# Antibody mutations against the endoribonuclease YoeB

Target, bacterial endoribonuclease YoeB: MASFLSKQAKKDAKKIASSGLKSQAQTLLEILQTNPYQPPYEKLVGNLAGYYSRRINIQHRLVYEIHEQERIVRVLRMWTHYE

Starting antibody Fv, numbered sequentially along each chain: VH: EVQLVESGAEVKKPGASVKVSCKASGYTFTDYGITWVRQAPGQGLEWMGWIFAGLEASNYAQRLQGRVTMTTDTSTSTAYMELRSLRSDDTAVYYCARGSSLKSRRDENGFAPWGQGTLVTVSS VL: DIQMTQSPSSLSASVGDRVTITCRASQSVDDVLNWYQQKPGKAPKLLISAASNLQSGVPSRFSGSGSGTDFTLTISSLQPDDFATYYCQQGDEKPLTFGQGTKLEIK

The two are predicted to dock like this:
């Protein structure tokens, strides 16, 4: 699957890299390209139903959606959980 | 306190459009989604869709696809719902409600608070 | 789409009664089930999230239970303020869907 970052996710990625988490984030992006359903992940609910989350570390999450027909994964945020 | 305040009631003719606003206060607007729900007179609640400014994403109920557009203005913390090509069966109270945040726990997925509702009447 | 069916559609009860309202989903929604109270002319109010999580400021006489497809809302001792319409809502899958409502009236 091909992965694409949203405009906001590109900004988030710069902050993640400057925080020393580049390799952890890159590992997740590689998993998304290979198998976006490979555990562990969280399926989000409520008005976030249809989105998924993975941990970059204890404080940071990567939020994405899967477009099965187009065979793409769109990364929406790389979010700090406590900020 | 967290509040959602909607625009005033509207009377429209069939074929027209309506745009309802929902001004949010008391929280970080981009951290949460805004859900739109309508209720026809004497009827139950119908989910219309949602918009999440912080995700640059929206999702609409399939029955409304092509007629509805949801937008936000982050500088004023305001969400908008526009419904086009109005029909008489679009007469309803239109609610906005705050959904989950990106930081919320799974068990915090309900909608709260709600706006006061905007009555839209479509008649010839 | 996940259909949510409430029972009963309406009921009459007296102050002090124990009231139970049920909600059935057409497929499992895990515990992603919310309950709302709505009074005439007012917006819905969230009472319970995640099947059993009582919201801040909601009286303890309200409780919720269930998982999967079958859920209940219970009012242990009905008060005058509790006469309203109650809705369940699943948040597990799009489109998000509501039950048809249960109208609770004074007997």
């Amino acid at each position: 699957m091909a992965s694409f970052l949203s405009k906001q996710a590109k900004k988030d990625a710069k902050k993640i890299a400057s925080s020393g988490l580049k390799s952890q984030a890159q590992t997740l992006l590689e998993i998304l390209q290979t198998n976006p359903y490979q555990p562990p992940y969280e399926k989000l609910v409520g008005n976030l139903a249809g989105y998924y989350s993975r941990r970059i570390n204890i404080q940071h999450r990567l939020v994405y959606e899967i477009h099965e027909q187009e065979r793409i994964v769109r990364v929406l945020r790389m979010w700090t959980h406590y900020e | 306190e967290v509040q959602l305040v909607e625009s005033g009631a509207e009377v429209k003719k069939p074929g027209a459009s309506v745009k309802v606003s929902c001004k949010a206060s008391g929280y970080t607007f981009t951290d949460y989604g805004i859900t739109w729900v309508r209720q026809a007179p004497g009827q139950g609640l119908e989910w219309m869709g949602w918009i999440f400014a912080g995700l640059e994403a929206s999702n609409y109920a399939q029955r409304l696809q092509g007629r509805v557009t949801m937008t936000t203005d982050t500088s004023t913390s305001t969400a908008y719902m526009e419904l086009r090509s109005l029909r008489s069966d679009d007469t309803a109270v239109y609610y906005c409600a705050r959904g989950s945040s990106l930081k919320s726990r799974r068990d915090e997925n309900g909608f709260a608070p709600w706006g006061q509702g905007t009555l839209v009447t479509v008649s010839s | 789409d996940i259909q949510m069916t409430q029972s009963p559609s309406s009921l009459s009860a007296s102050v002090g009664d124990r009231v139970t309202i049920t909600c059935r989903a057409s497929q499992s929604v895990d515990d992603v089930l919310n309950w709302y109270q709505q009074k005439p002319g007012k917006a819905p109010k969230l009472l319970i999230s995640a099947a059993s999580n009582l919201q801040s400021g909601v009286p303890s006489r309200f409780s919720g239970s269930g998982s999967g497809t079958d859920f209940t809302l219970t009012i242990s001792s009905l008060q005058p303020d509790d006469f309203a319409t109650y809705y369940c809502q699943q948040g597990d899958e799009k489109p998000l869907t509501f039950g048809q409502g249960t109208k609770l009236e004074i007997k």

All structures and binding changes described here are computed predictions, not measurements.

## Heavy-chain T35L

Heavy-chain Thr35, in CDR-H1, only grazes target Asn47. What does T35L do?

Result: Predicted binding is essentially unchanged. Leucine makes no stable target contact, so its extra hydrophobic bulk seems to go unused.

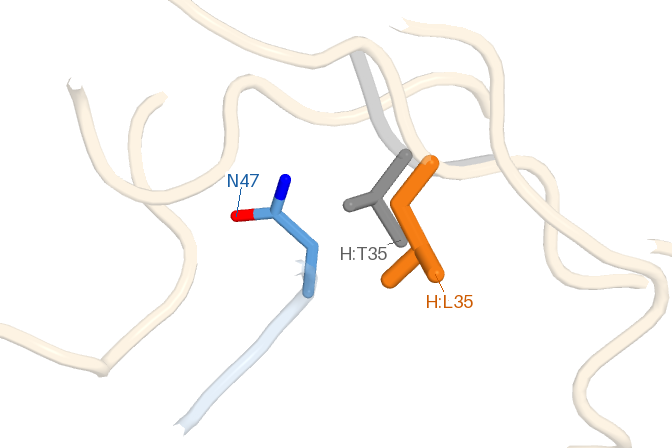
Heavy-chain T35L near target Asn47, with the old side chain gray, the new one orange and target residues blue. These views use one predicted model apiece and draw its polar contacts as dashes; the text goes by what most predictions agree on, which may be fewer bonds.

## Light-chain K94N

Light-chain Lys94, in CDR-L3, brushes target Ala49. How does K94N compare?

Result: It ranks level with the parent. Asparagine hydrogen-bonds to the backbone of target Ala49, perhaps only repaying the cost of displacing water.

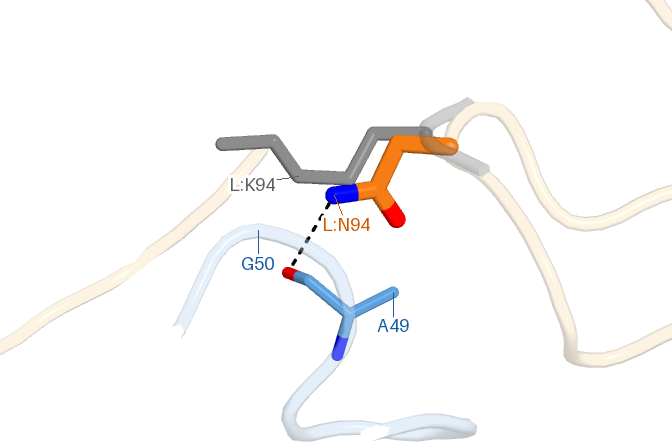
Light-chain K94N beside target Ala49 and Gly50.

## Heavy-chain K103G

Heavy-chain Lys103, in CDR-H3, rests against target His81. What happens when K103G removes the side chain?

Result: The predicted effect is neutral. Glycine only skims target Trp79 and His81, suggesting that the lysine contributes little on balance.

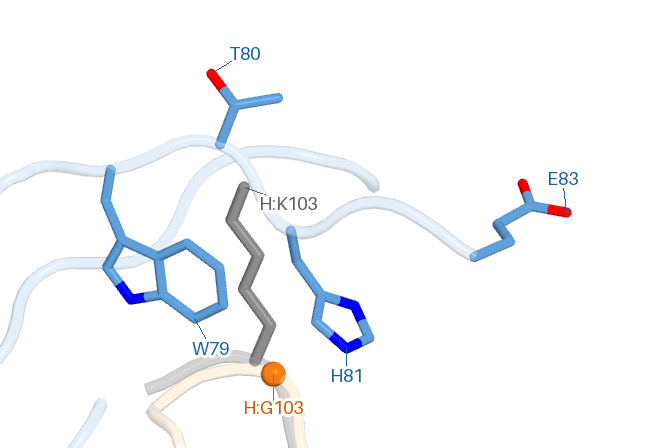
Heavy-chain K103G near target Trp79, Thr80 and His81.

## Heavy-chain G99P and light-chain L96W

Heavy-chain Gly99, in CDR-H3, lightly touches target Asn47, while light-chain Leu96, in CDR-L3, packs against target Gly46. How do G99P and L96W fare together?

Result: The pair is predicted to weaken binding greatly, and no reliable bound arrangement emerges. Proline may distort its loop, or tryptophan may crowd the target, but neither can be blamed individually.

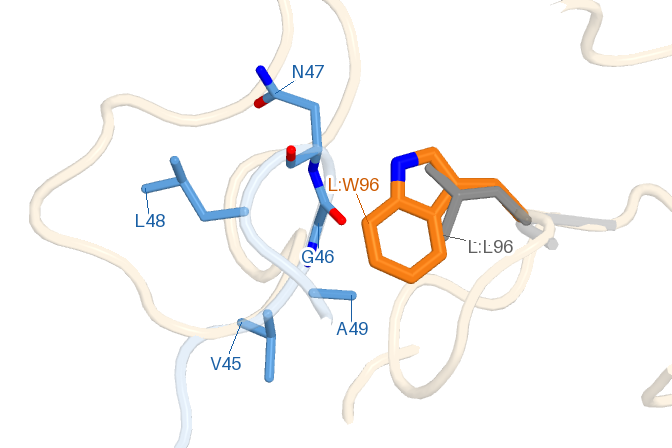
Light-chain L96W, overlaid on the parent's pose, beside target Val45 through Ala49.

## Heavy-chain E56D and R106K

Heavy-chain Glu56, in CDR-H2, lies against target Gln8. Heavy-chain Arg106, in CDR-H3, hydrogen-bonds to the backbone of target Lys43 and contacts target Val45. What follows from E56D and R106K, which both preserve charge?

Result: Predicted binding holds steady. Aspartate has no lasting target contact, and lysine merely grazes target Val45. The original contacts may be dispensable, or offset by a new hydrogen bond from heavy-chain Asn59 to target Tyr51.

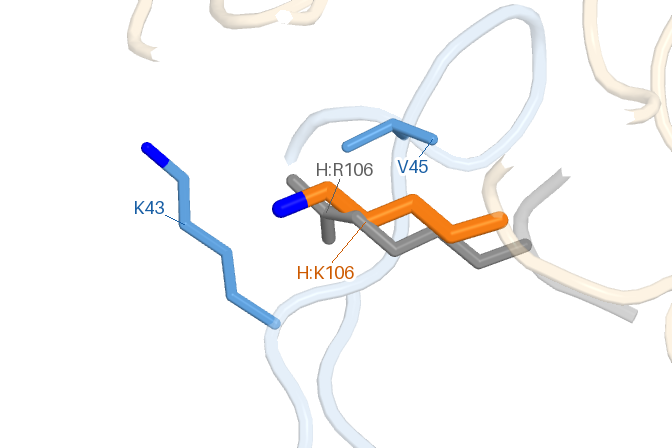
Heavy-chain R106K near target Lys43 and Val45.

## Heavy-chain F111L

Heavy-chain Phe111, in CDR-H3, has only marginal contact with target Asn47. Does F111L make a difference?

Result: The variant ranks alongside the parent. Leucine is just as marginal, so the aromatic ring appears unnecessary for recognition.

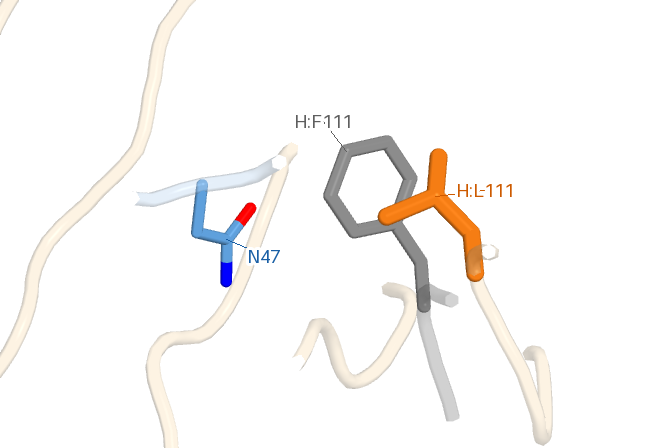
Heavy-chain F111L near target Asn47.

## Light-chain D92Y

Light-chain Asp92, in CDR-L3, skims target Lys43, Val45 and Ala49. What does D92Y bring?

Result: There is no clear change in predicted binding. Tyrosine hydrogen-bonds to target Lys43 through its own backbone, which needs no aromatic ring. Meanwhile, light-chain Leu96 loses its packing against target Gly46.

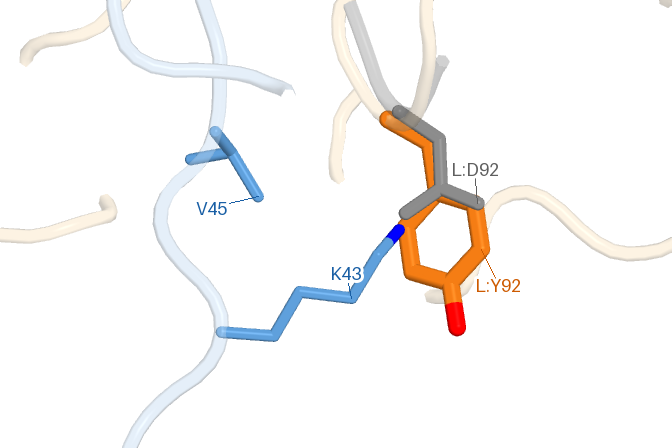
Light-chain D92Y beside target Lys43 and Val45.

## Heavy-chain G33I

Heavy-chain Gly33, in CDR-H1, just reaches target Asn47. What is the effect of adding a side chain with G33I?

Result: The mutation is predicted to impair binding. The complex cannot be modelled with confidence, so its contacts offer no explanation. Branched isoleucine may take up room that target Asn47 needs.

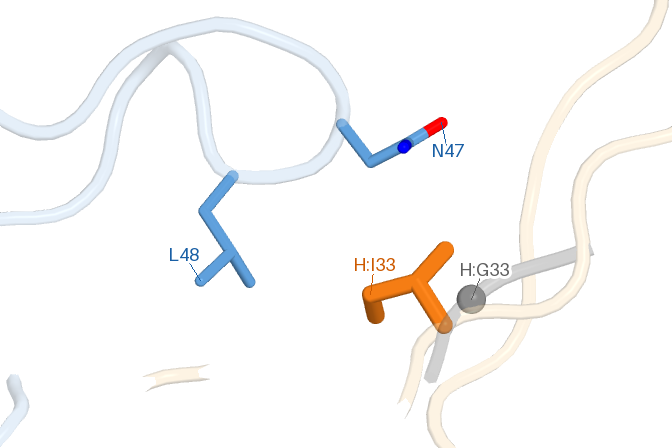
Heavy-chain G33I near target Asn47 and Leu48.

## Heavy-chain G54N

Heavy-chain Gly54, in CDR-H2, brushes Arg77 on a target strand. How does G54N perform?

Result: The predicted effect is negligible. Asparagine only grazes target Gln8 and Arg77, apparently fitting without finding a firm partner.

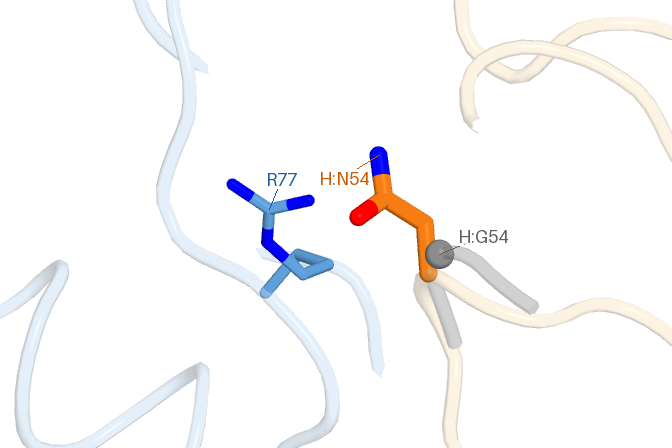
Heavy-chain G54N beside target Arg77.

## Heavy-chain L102M

Heavy-chain Leu102, in CDR-H3, packs against target Trp79. What comes of the more flexible side chain in L102M?

Result: It ranks about the same as the parent. Methionine keeps that contact and also reaches target Arg77, while heavy-chain Trp50 loses its packing with target Tyr51. Either hydrophobic side chain seems to suit this surface.

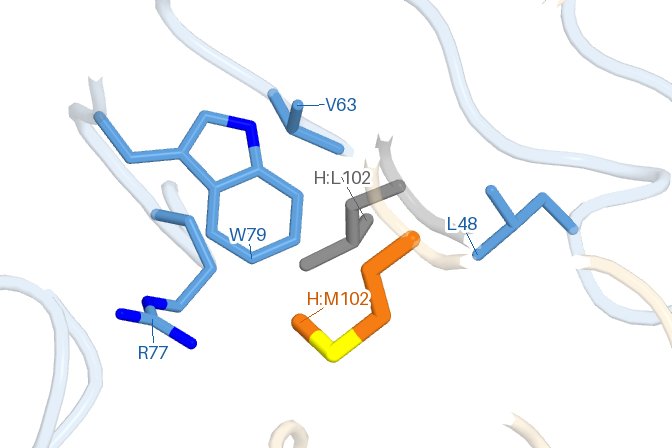
Heavy-chain L102M among target Leu48, Val63, Arg77 and Trp79.

## Heavy-chain G54E

Heavy-chain Gly54 still sits at the edge of target Arg77. What does the negative charge of G54E do?

Result: Predicted binding stays where it was. Glutamate forms a salt bridge with target Arg77, but heavy-chain Trp50 loses its hydrogen bond to the backbone of target Asn47. The changes may cancel, or water may compete with the charge pair.

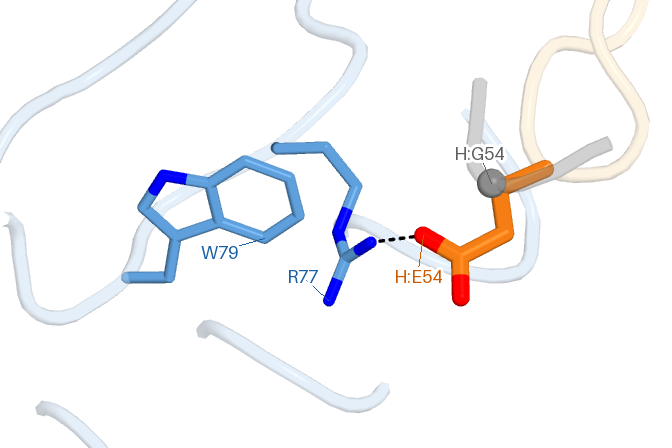
Heavy-chain G54E near target Arg77 and Trp79.

## Heavy-chain K103D

The parent retains heavy-chain Lys103 against target His81. How does reversing the charge with K103D play out?

Result: The mutation is predicted to strengthen binding, and this variant becomes the parent. Aspartate hydrogen-bonds to target Trp79 and His81 while still packing against the histidine. Since glycine made no difference here, the gain probably comes from adding a short hydrogen-bond acceptor rather than from removing lysine.

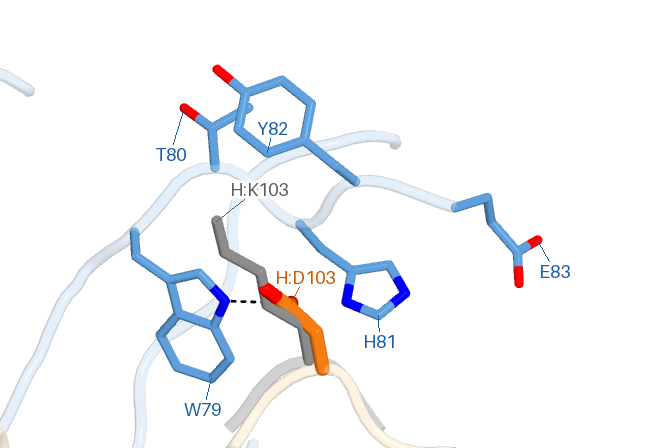
Heavy-chain K103D beside target Trp79 through Glu83.

## Heavy-chain W50N

Heavy-chain Trp50, in CDR-H2, packs against target Asn47 and Tyr51 and hydrogen-bonds to the Asn47 backbone. What happens with the much smaller side chain of W50N?

Result: The predicted effect is strongly positive, and W50N joins K103D in the parent. Asparagine keeps the hydrogen bond but gives up the ring's packing. Heavy-chain Ser100 and light-chain Asp92 gain hydrogen bonds from their backbones to target Asn47 and Lys43, respectively, though some other contacts fade. A compact polar residue may let this target loop settle better between the two chains.

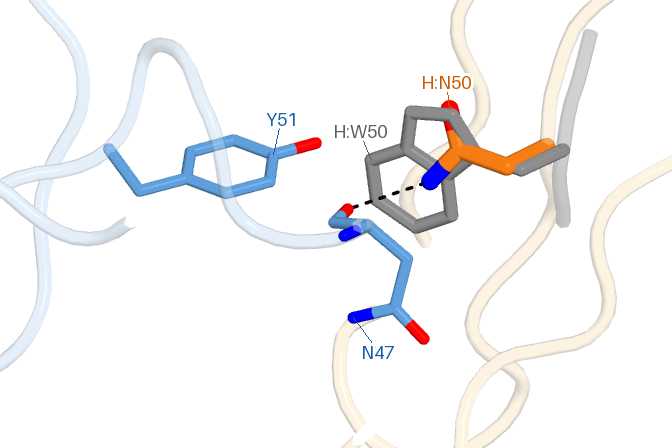
Heavy-chain W50N beside target Asn47 and Tyr51.

## Heavy-chain F52M and G54S

In CDR-H2, heavy-chain Phe52 lies against target Leu48, and heavy-chain Gly54 grazes target Arg77. How do F52M and G54S do in combination?

Result: Together they are predicted to improve binding, and both pass into the parent. Methionine keeps the Leu48 contact, and the serine backbone hydrogen-bonds to target Arg77. Heavy-chain Leu55 gains packing with target Tyr51 and Leu76, as does heavy-chain Leu102 with target Arg77, although heavy-chain Asn50 loses its hydrogen bond to the target backbone. The loop may fit more snugly, but the credit cannot be assigned to either mutation alone.

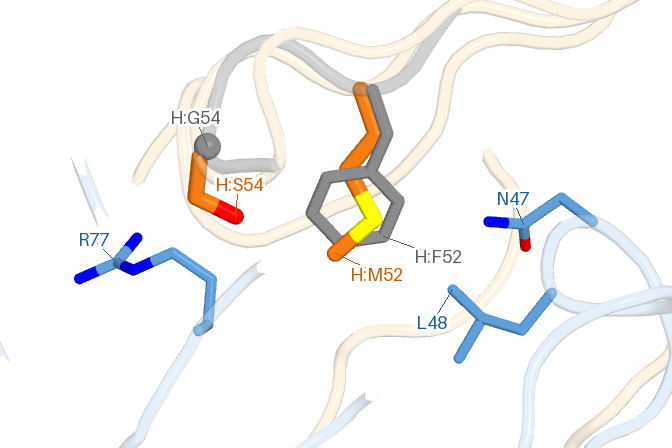
Heavy-chain F52M and G54S near target Asn47, Leu48 and Arg77.

## Heavy-chain N50L

Heavy-chain Asn50 now packs against target Asn47. What does N50L, similar in size but nonpolar, do?

Result: It ranks lower, so the parent keeps asparagine. Leucine still contacts target Asn47, and light-chain Lys94 gains hydrogen bonds to the backbone of target Asn47 and Ala49, but heavy-chain Asn59 loses its bond to target Tyr51. With both tryptophan and leucine trailing asparagine, this site seems to prefer polarity as well as modest size.

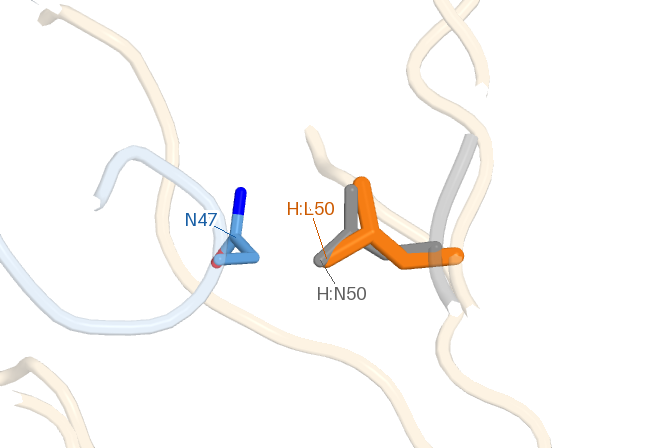
Heavy-chain N50L beside target Asn47.

## What YoeB wants from a binder

The best design carries heavy-chain W50N, F52M, G54S and K103D. It ranks far above the start, and its predicted interface is confident.

Final design: VH: EVQLVESGAEVKKPGASVKVSCKASGYTFTDYGITWVRQAPGQGLEWMGNIMASLEASNYAQRLQGRVTMTTDTSTSTAYMELRSLRSDDTAVYYCARGSSLDSRRDENGFAPWGQGTLVTVSS VL: DIQMTQSPSSLSASVGDRVTITCRASQSVDDVLNWYQQKPGKAPKLLISAASNLQSGVPSRFSGSGSGTDFTLTISSLQPDDFATYYCQQGDEKPLTFGQGTKLEIK

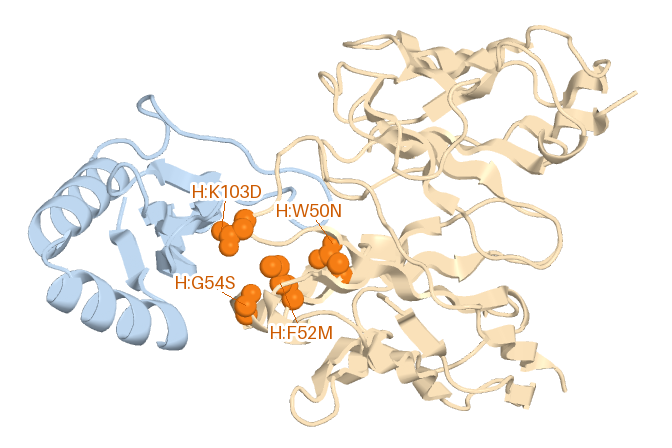
The final complex, with the target pale blue, the binder pale orange and side chains that differ from the start as orange spheres.

The predictions favor a close, uncrowded fit around the target loop from Lys43 to Tyr51. Target Asn47 is best met by small polar residues, here heavy-chain Asn50 and Ser100. Heavy-chain Asn59 hydrogen-bonds to target Tyr51, light-chain Gly91 pairs backbone to backbone with target Gly46, and light-chain Asp92 forms a salt bridge with target Lys43. Light-chain Val32 and heavy-chain Arg106 and Asn109 cover target Val45.

Toward the target's strands, the favored design uses aliphatic side chains. Heavy-chain Met52, introduced together with Ser54, meets target Leu48. Heavy-chain Leu55 lies against target Tyr51, Leu76 and Arg77, and heavy-chain Leu102 against target Leu48, Val63, Arg77 and Trp79. Next to target Trp79 and His81, a short acidic residue is preferred at heavy-chain position 103.

The predictions argue against tryptophan or leucine at heavy-chain position 50, isoleucine at heavy-chain position 33, and the combination of heavy-chain G99P with light-chain L96W. They also show that an added hydrogen bond or salt bridge does not by itself guarantee a higher rank.